The antibody Fv in this run covered a short helix on actin-depolymerizing factor 7-like from Nicotiana, along with the loop leading into it and the edge of a nearby strand. This surface mixed exposed hydrophobic side chains with charged ones. All structures and binding effects described here came from computational prediction, with no laboratory measurement.

Target: MAVHDDCKLKFLELKSKRNYRYIIFKIESQQVVVEKLGGTEESYEDFTNSLPADECRYTVFDFDFITTENCQKSKIFFIAWFPDTSKVRMKMVYASSKDRFKRELDVIQVELQATDPSKMSLEIIESRAL

Starting Fv: VH: QVQLQESGPGLVAPSQSLSITCTVSGFSLSDYIVNWVRQPPGKGLEWLGMILPEGPTGYNSALKSRLSISKDNSKSQVFLKMNSLHTDDTARYYCARLEESAFDYWGQGTTLTVSS VL: DIVLTQSPASLSASVGETVTITCRASGNIHGKGAWYQQKQGKSPQLLVYSTSNLADGVPSRFSGSGSGTQYSLKINSLQPEDFGSYYCQHVYLLTVTFGGGTKLEIK

Structure prediction before any mutation:
């Protein structure tokens, strides 16, 4: 599975410049490509509403939070969106490419896999950030 | 008409390697996932591994270190290799086509006996 | 990896009876369970896919059901040709698992 150059470029922009809230990646024609760039004004709900109900995606989300010491922190989540309603072959293709794609992005602080929206609820994200 | 047919050596000595070929017809290996399954005499089915049309493979974790699955689309063939054979590897070996989440077509199987 | 526990391991029944075979998974099967029939000396044949869908040519006396971690195969009004072995199966990502099997014998 090939990785389009924009995947790493846009991820580096998210990581170093913080100019995107999230990135949605899709496999097209045996290549991982950037499908959508989320603006910094978008919420977590905006991000989750952007995901297709019955197709797989790889995603990254820059989660901002404030610690009990009143410090601003952020963590970059890699979320594998593998809905139960998606085709078995599609899930297999995404599962088999995931580790190589993560290596292309380099730095992921938290990883999770979601089969439905309840598996990536804001409560889960918050608990994994701490 | 969809068909799968296994061919292999029949008898192999312990510590040697197995090579079994699955020849398919009626469908393309660029469209379908093919799986290998074995059944020791009098025992149940044990999944060995799969190969996707795109090339990636998946393996039974207990056997992964000894297994290799490959294919040649132009010959309509899928290959199973297994190293370091034991007498416990004596079984009937099947190839089967995956349609979505189930095996809709199976070969007749080929018997492997591992004996000194 | 998901483990499938199939029960019973063997079952004796008479022609005309109804039997149920159960498969329990160690994790959620996500609606992707399957059932196979294997007659002695033959390759397995698909009966049920996606937990409840009958494969082509399978008699309506067979039915599959289940959700979450458990799914079942029911055979109504057993016929002589139904005796043999039955296996449940699950596919998740790059892994396939079979249950241990159930041998259905004439009483």
């Amino acid at each position: 599975m090939a990785v389009h150059d924009d995947c790493k470029l846009k991820f580096l922009e998210l990581k170093s410049k913080r100019n995107y809230r999230y990135i949605i990646f899709k496999i097209e024609s045996q290549q991982v490509v950037v499908e959508k760039l989320g603006g910094t004004e978008e919420s977590y709900e905006d991000f989750t509403n952007s995901l297709p109900a019955d197709e797989c995606r790889y995603t990254v989300f820059d989660f901002d939070f404030i610690t009990t010491e009143n410090c601003q922190k952020s963590k970059i989540f890699f979320i594998a969106w593998f809905p139960d309603t998606s085709k078995v072959r599609m899930k297999m293709v995404y599962a088999s490419s995931k580790d190589r794609f993560k290596r292309e992005l380099d730095v992921i602080q938290v990883e999770l896999q979601a089969t439905d929206p309840s598996k990536m609820s804001l409560e889960i994200i918050e608990s994994r950030a701490l | 008409q969809v068909q799968l047919q296994e061919s292999g050596p029949g008898l192999v000595a312990p510590s040697q390697s197995l090579s079994i070929t699955c020849t398919v017809s009626g469908f393309s290996l660029s469209d379908y996932i093919v799986n290998w399954v074995r059944q020791p005499p009098g025992k149940g089915l044990e999944w060995l591994g799969m190969i996707l049309p795109e090339g990636p493979t998946g393996y039974n974790s207990a056997l992964k270190s000894r297994l290799s699955i490959s294919k040649d689309n132009s010959k309509s063939q899928v290959f199973l290799k297994m190293n370091s054979l034991h007498t416990d590897d004596t079984a009937r070996y099947y190839c089967a086509r995956l349609e979505e989440s189930a095996f809709d077509y199976w070969g007749q199987g080929t018997t492997l006996t591992v004996s000194s | 990896d998901i483990v499938l526990t199939q029960s019973p391991a063997s079952l004796s029944a008479s022609v005309g009876e109804t039997v149920t075979i159960t498969c329990r998974a160690s994790g959620n099967i996500h609606g992707k369970g399957a059932w196979y029939q294997q007659k002695q000396g033959k390759s397995p044949q698909l009966l049920v896919y996606s937990t409840s869908n009958l494969a082509d040519g399978v008699p309506s006396r067979f039915s599959g059901s289940g959700s979450g971690t458990q799914y079942s195969l029911k055979i109504n009004s057993l016929q002589p040709e139904d005796f043999g072995s039955y296996y449940c199966q699950h596919v998740y990502l790059l892994t396939v698992t079979f249950g241990g099997g159930t041998k259905l014998e004439i009483k």

Numbering is sequential along each chain. Binder residues are marked HC (heavy chain) or LC (light chain), and unmarked residues belong to the target. Each mutant was built on and compared with the parent sequence, meaning the best design up to that point.

## Mutant 1

Combining HC P53Y and E100Y with LC L93W and L94S had a strongly negative predicted effect. In the parent, HC Pro53 touched Arg89, HC Glu100 touched Val88, LC Leu93 lay against Phe82, Lys91 and Ala95, and LC Leu94 met Met92 and Ser96. The mutant could not be placed reliably on the target, and no single substitution could be blamed.

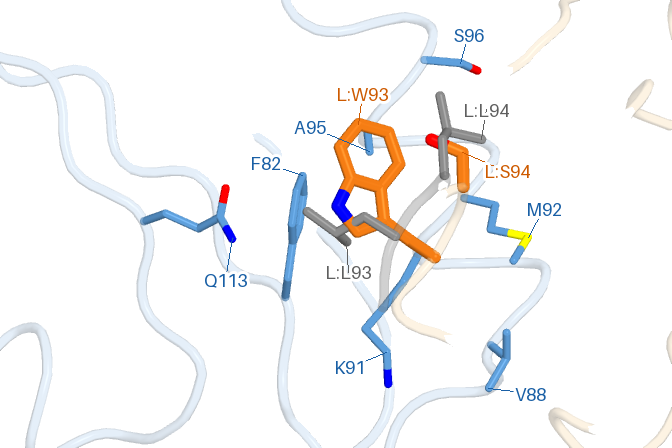
LC L93W and L94S overlaid on the parent's pose near Phe82, Lys91, Met92 and Ser96, with old side chains gray, new ones orange and target residues blue. Only one of the repeated predictions is pictured each time, with dashes for its possible hydrogen bonds; only those that persist from model to model count as bonds in the text.

## Mutant 2

With HC P56F in CDR-H2, the Fv was predicted to bind better. The proline had reached only Ser96, whereas the phenylalanine also met Met1. The added nonpolar contact probably outweighed the loss of packing between HC Leu98 and Met92. This substitution was kept.

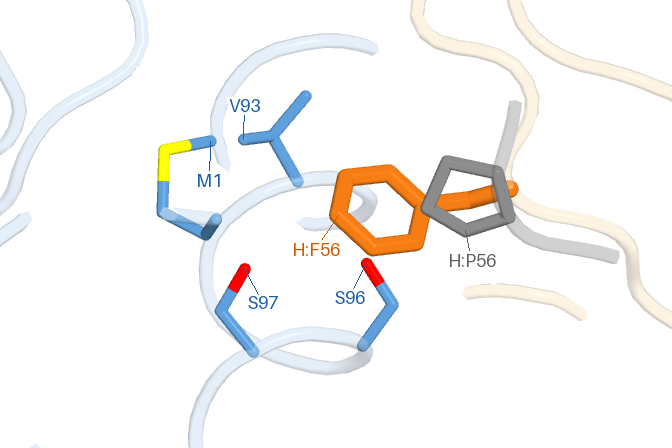
HC P56F beside Met1, Val93 and Ser96.

## Mutant 3

LC L93F in CDR-L3 raised predicted affinity and joined the parent sequence. In the current parent, the leucine rested on Lys91 and Ala95 but no longer on Phe82. Phenylalanine reached all three, suggesting that a larger aromatic side chain filled this patch more fully.

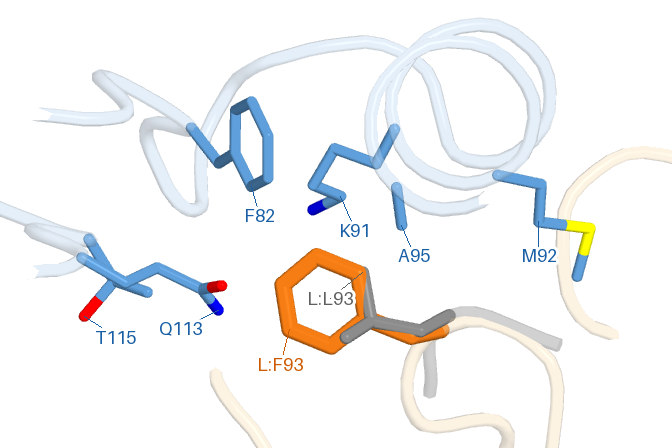
LC L93F near Phe82, Lys91 and Ala95.

## Mutant 4

HC E54F together with LC H30K was predicted to bind far worse. HC Glu54 had formed a salt bridge with Arg89, while LC His30 had hydrogen-bonded to Asp84 and packed against it. Both polar anchors were replaced at once, and no dependable binding pose emerged.

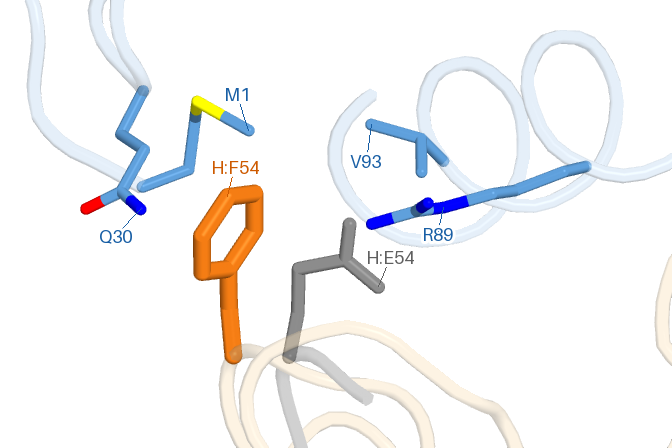
HC E54F with Met1, Gln30, Arg89 and Val93.

## Mutant 5

Predicted affinity was much lower with HC E54N and L98Y plus LC H30R and K32V. The same two anchors were replaced, along with HC Leu98, which grazed Met92, and LC Lys32, which lay on Val88. Removing that lysine could have eased repulsion from Lys91, but the pose was too uncertain to show any benefit.

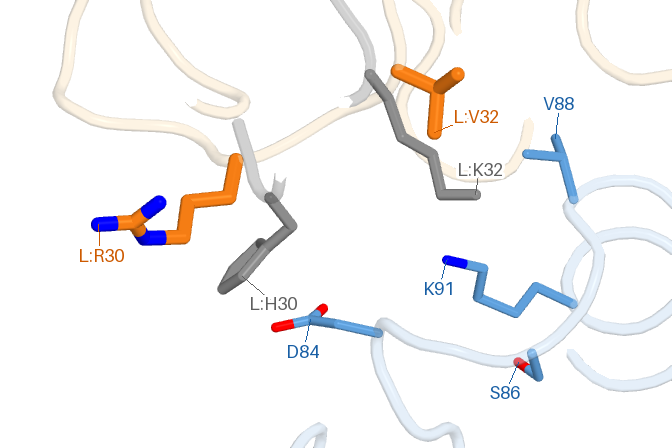
LC K32V and H30R near Asp84, Val88 and Lys91.

## Mutant 6

The modelled interface deteriorated sharply with HC E99G in CDR-H3. Neither residue made a consistent target contact, but the neighbouring HC Glu100 lost its packing on Val88 and its hydrogen bond to that residue's backbone. Glycine may have loosened the loop that held HC Glu100 in place.

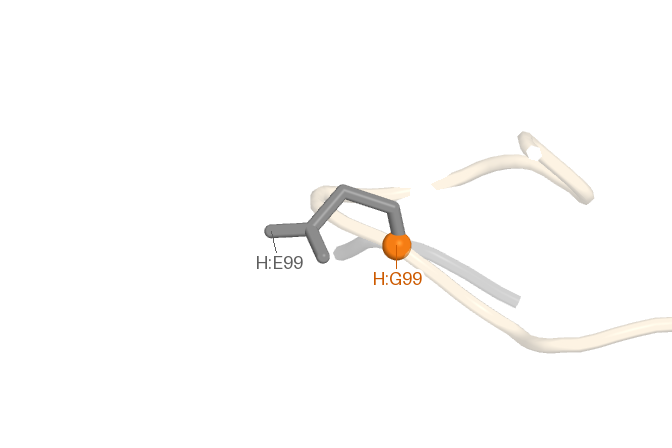
HC E99G, with no target residue close enough to be drawn.

## Mutant 7

On its own, HC E54F had a negative predicted effect. The salt bridge to Arg89 gave way to a glancing contact with Val93, and HC Pro53 also came off Arg89. In this pose, the ring apparently found too little surface to make up for the lost charge pair.

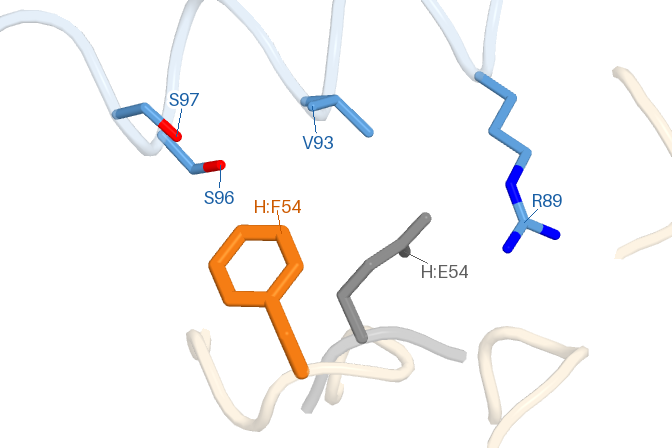
HC E54F near Arg89, Val93 and Ser96.

## Mutant 8

A mutant carrying HC M50R and LC K32N, F93Y and L94S was predicted to bind much worse. HC Met50 and LC Leu94 had both packed against Met92, LC Lys32 against Val88, and LC Phe93 against Phe82, Lys91 and Ala95. No credible pose remained, plausibly because so much nonpolar contact surface had become polar or charged.

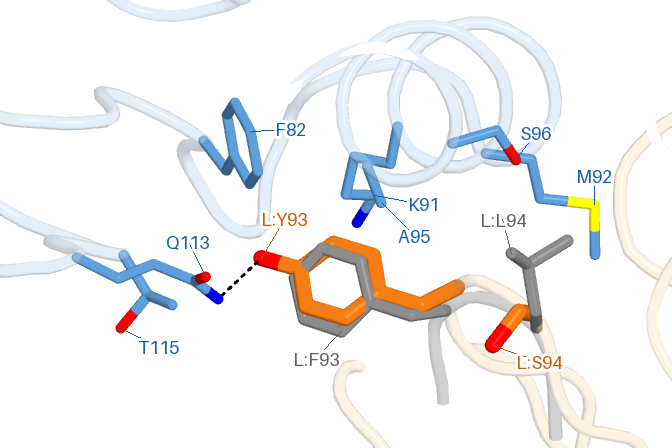
LC F93Y and L94S near Phe82, Lys91, Met92 and Ser96.

## Mutant 9

The modelled interface improved when HC Y32D, E54F and E99G were combined with LC G31R, and all four were carried forward. HC Phe54 again gave up the Arg89 salt bridge, but now settled against Met1 and Gln30. HC Asp32 and HC Gly99, at positions previously out of contact, just brushed Arg89, while LC Arg31 had no stable partner.

Elsewhere, HC Ser30 and HC Asp31 gained hydrogen bonds to Gln30, and HC Ile33 met Met92. HC Pro53 lost its packing on Arg89, and HC Glu100 its contacts with Val88. Two substitutions that had been unfavourable alone were thus part of a favourable set, probably because the Fv sat differently. None could be credited individually.

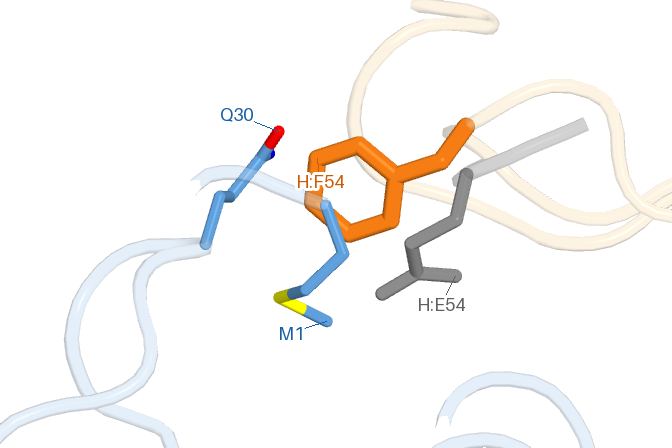
HC E54F beside Met1 and Gln30, with the old binder overlaid on the new pose.

## Mutant 10

HC F54G, F56G and G99E with LC F93L lowered predicted affinity. HC Gly54 lost Met1 and Gln30, HC Gly56 only skimmed Ser96, HC Glu99 made no lasting contact, and LC Leu93 fell short of Phe82. The CDR-H1 gains at Gln30 and Met92 also vanished, while LC Lys32 bonded to the Ser86 backbone but came close to the like-charged Lys91. Removing three aromatic rings probably cost too much packing.

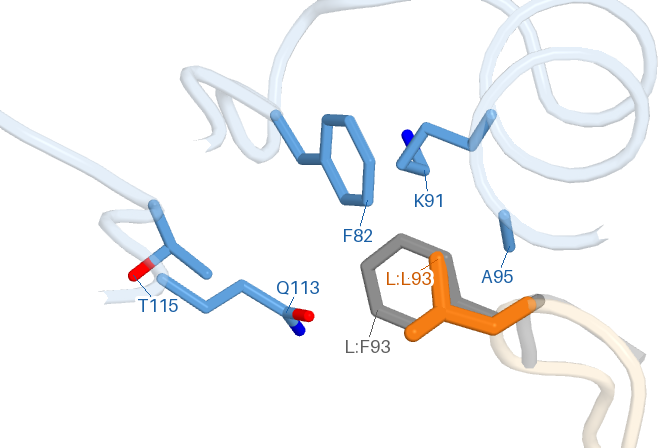
LC F93L near Phe82, Lys91 and Ala95.

## Mutant 11

The predicted effect of LC H30K alone, in CDR-L1, was strongly negative. The lysine replaced histidine's packing on Asp84 with a salt bridge, and HC Asp32 gained another with Arg89. HC Ile33 and HC Phe54 also added contacts. However, HC Leu98 came away from Val88 and Arg89, and HC Glu100 lost its backbone hydrogen bond to Arg89. The new charge pairs seemed a poor trade for a well-seated CDR-H3.

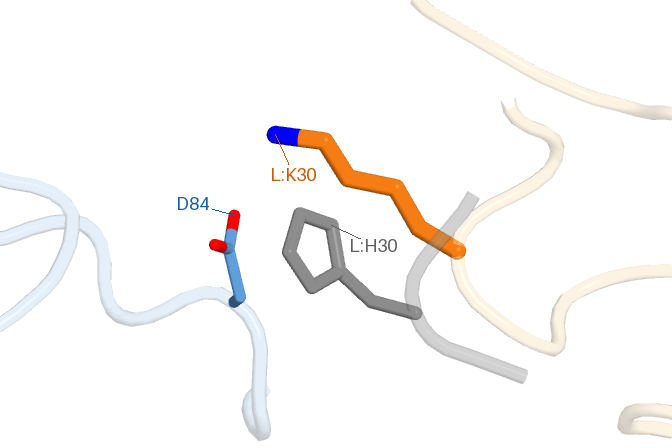
LC H30K beside Asp84.

## Mutant 12

With HC D31V, D32M and L98K plus LC F93E, the Fv was predicted to bind far worse. HC Asp31 had hydrogen-bonded to Gln30 and Arg89, HC Asp32 had brushed Arg89, and HC Leu98 had covered Val88, Arg89 and Met92. No reliable pose was found. Charges at two nonpolar packing sites, including that of LC Phe93, were a possible cause.

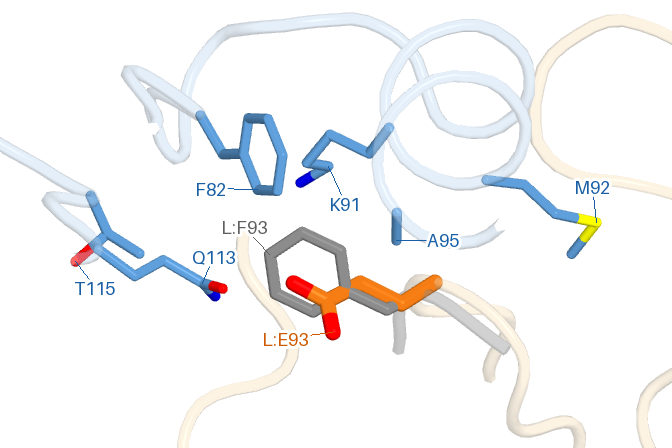
LC F93E overlaid on the parent's pose near Phe82, Lys91 and Ala95.

## Mutant 13

Predicted affinity was lower with HC E100L. Both residues made the same backbone-to-backbone hydrogen bonds with Val88 and Arg89, so the contacts did not explain the result. Glutamate may simply have suited the positive charge around Lys87 and Arg89.

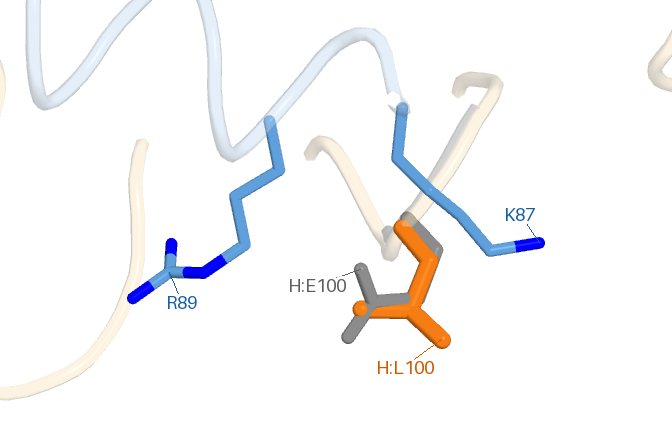
HC E100L near Lys87 and Arg89.

## Mutant 14

Pairing HC P53M with LC K32L had a positive predicted effect, and both entered the parent sequence. HC Pro53 had hardly reached Arg89, whereas the longer methionine lay against Val93. LC Leu32 gave up the lysine's packing and backbone hydrogen bond at Thr85 and gained no regular contact. The benefit could have come from the new hydrophobic contact, from less positive charge near Lys91, or from both.

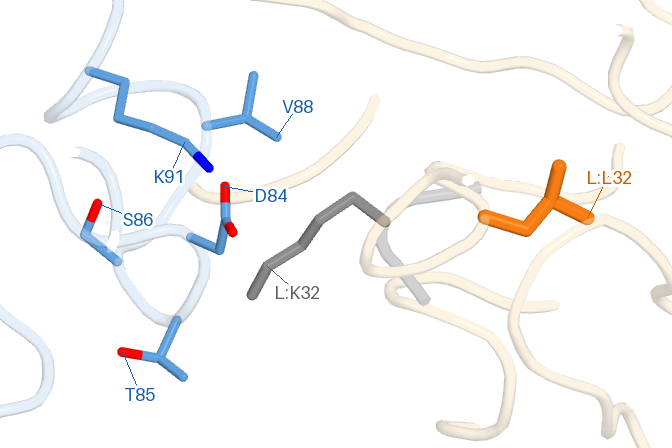
LC K32L near Thr85, Val88 and Lys91.

## Mutant 15

LC F93G made the modelled interface deteriorate severely. Contacts with Phe82, Lys91 and Ala95 all disappeared, leaving only a faint touch on Met92. Together with the leucine comparison, this suggested that the site needed a bulky side chain.

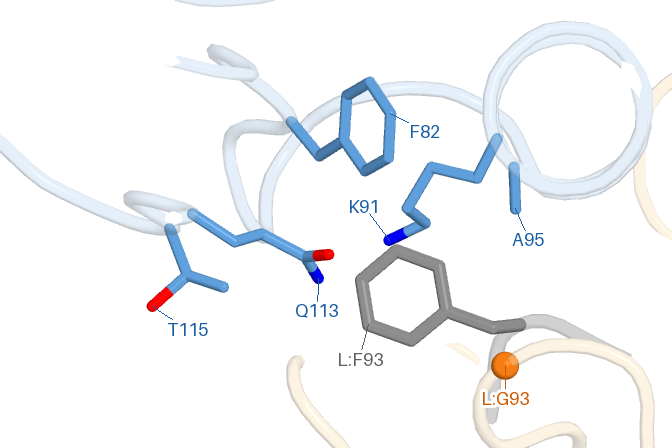
LC F93G near Phe82, Lys91 and Ala95.

## Mutant 16

The HC F54M mutant was predicted to bind much worse. Methionine kept the Gln30 contact but lost Met1, and a new contact between LC Leu32 and Val88 did not compensate. In this pose, a broad ring seemed better at spanning the two target residues than a flexible chain.

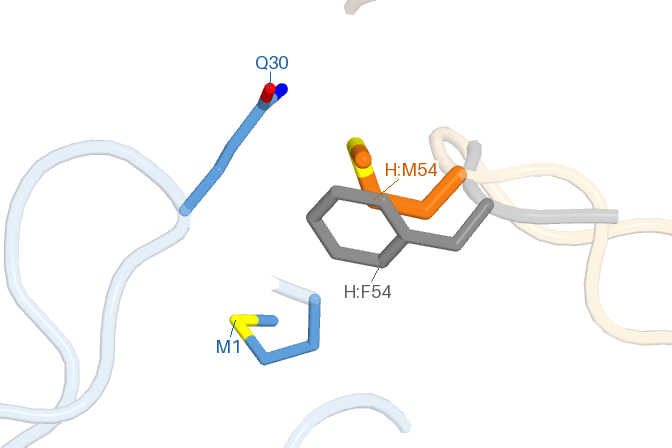
HC F54M beside Met1 and Gln30.

## The best design and what the target favoured

Mutant 14 was the best overall, with a confidently modelled interface and much higher predicted affinity than the start. It carried HC Y32D, P53M, E54F, P56F and E99G, and LC G31R, K32L and L93F.

Final Fv: VH: QVQLQESGPGLVAPSQSLSITCTVSGFSLSDDIVNWVRQPPGKGLEWLGMILMFGFTGYNSALKSRLSISKDNSKSQVFLKMNSLHTDDTARYYCARLGESAFDYWGQGTTLTVSS VL: DIVLTQSPASLSASVGETVTITCRASGNIHRLGAWYQQKQGKSPQLLVYSTSNLADGVPSRFSGSGSGTQYSLKINSLQPEDFGSYYCQHVYFLTVTFGGGTKLEIK

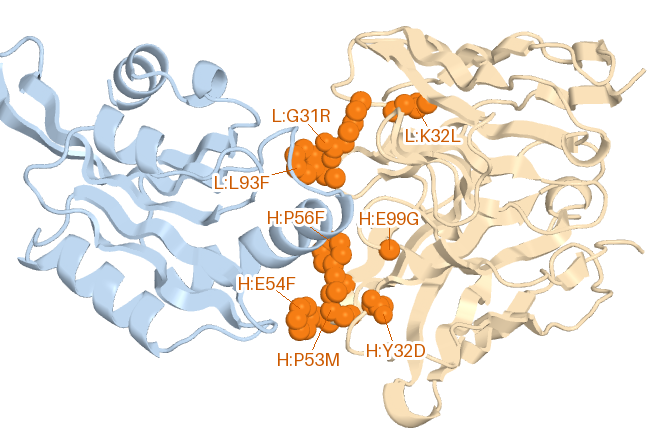
The final complex, with the target pale blue, the binder pale orange and side chains differing from the start as orange spheres.

The predictions favoured nonpolar cover over the helix. HC Ile33, HC Met50, HC Leu52, HC Leu98 and LC Leu94 surrounded Met92, with HC Met53 on Val93 and LC Val91 on Val88. Phenylalanine was preferred at LC 93 against Phe82, Lys91 and Ala95, and at HC 56 over Ser96. It also suited HC 54, but only once the surrounding loops let it reach Met1 and Gln30.

Polar contacts bordered this core. HC Ser30 and HC Asp31 hydrogen-bonded to Gln30, and LC Arg31 to the backbone of Asp84 and Ser86. HC Glu100 made backbone bonds to Val88 and Arg89, where glutamate was preferred to leucine, and histidine was preferred to lysine at LC 30 against Asp84.

The predictions argued against shrinking the aromatic side chains or unseating CDR-H3, even in exchange for salt bridges. Less directly, they also argued against putting charges into the nonpolar core.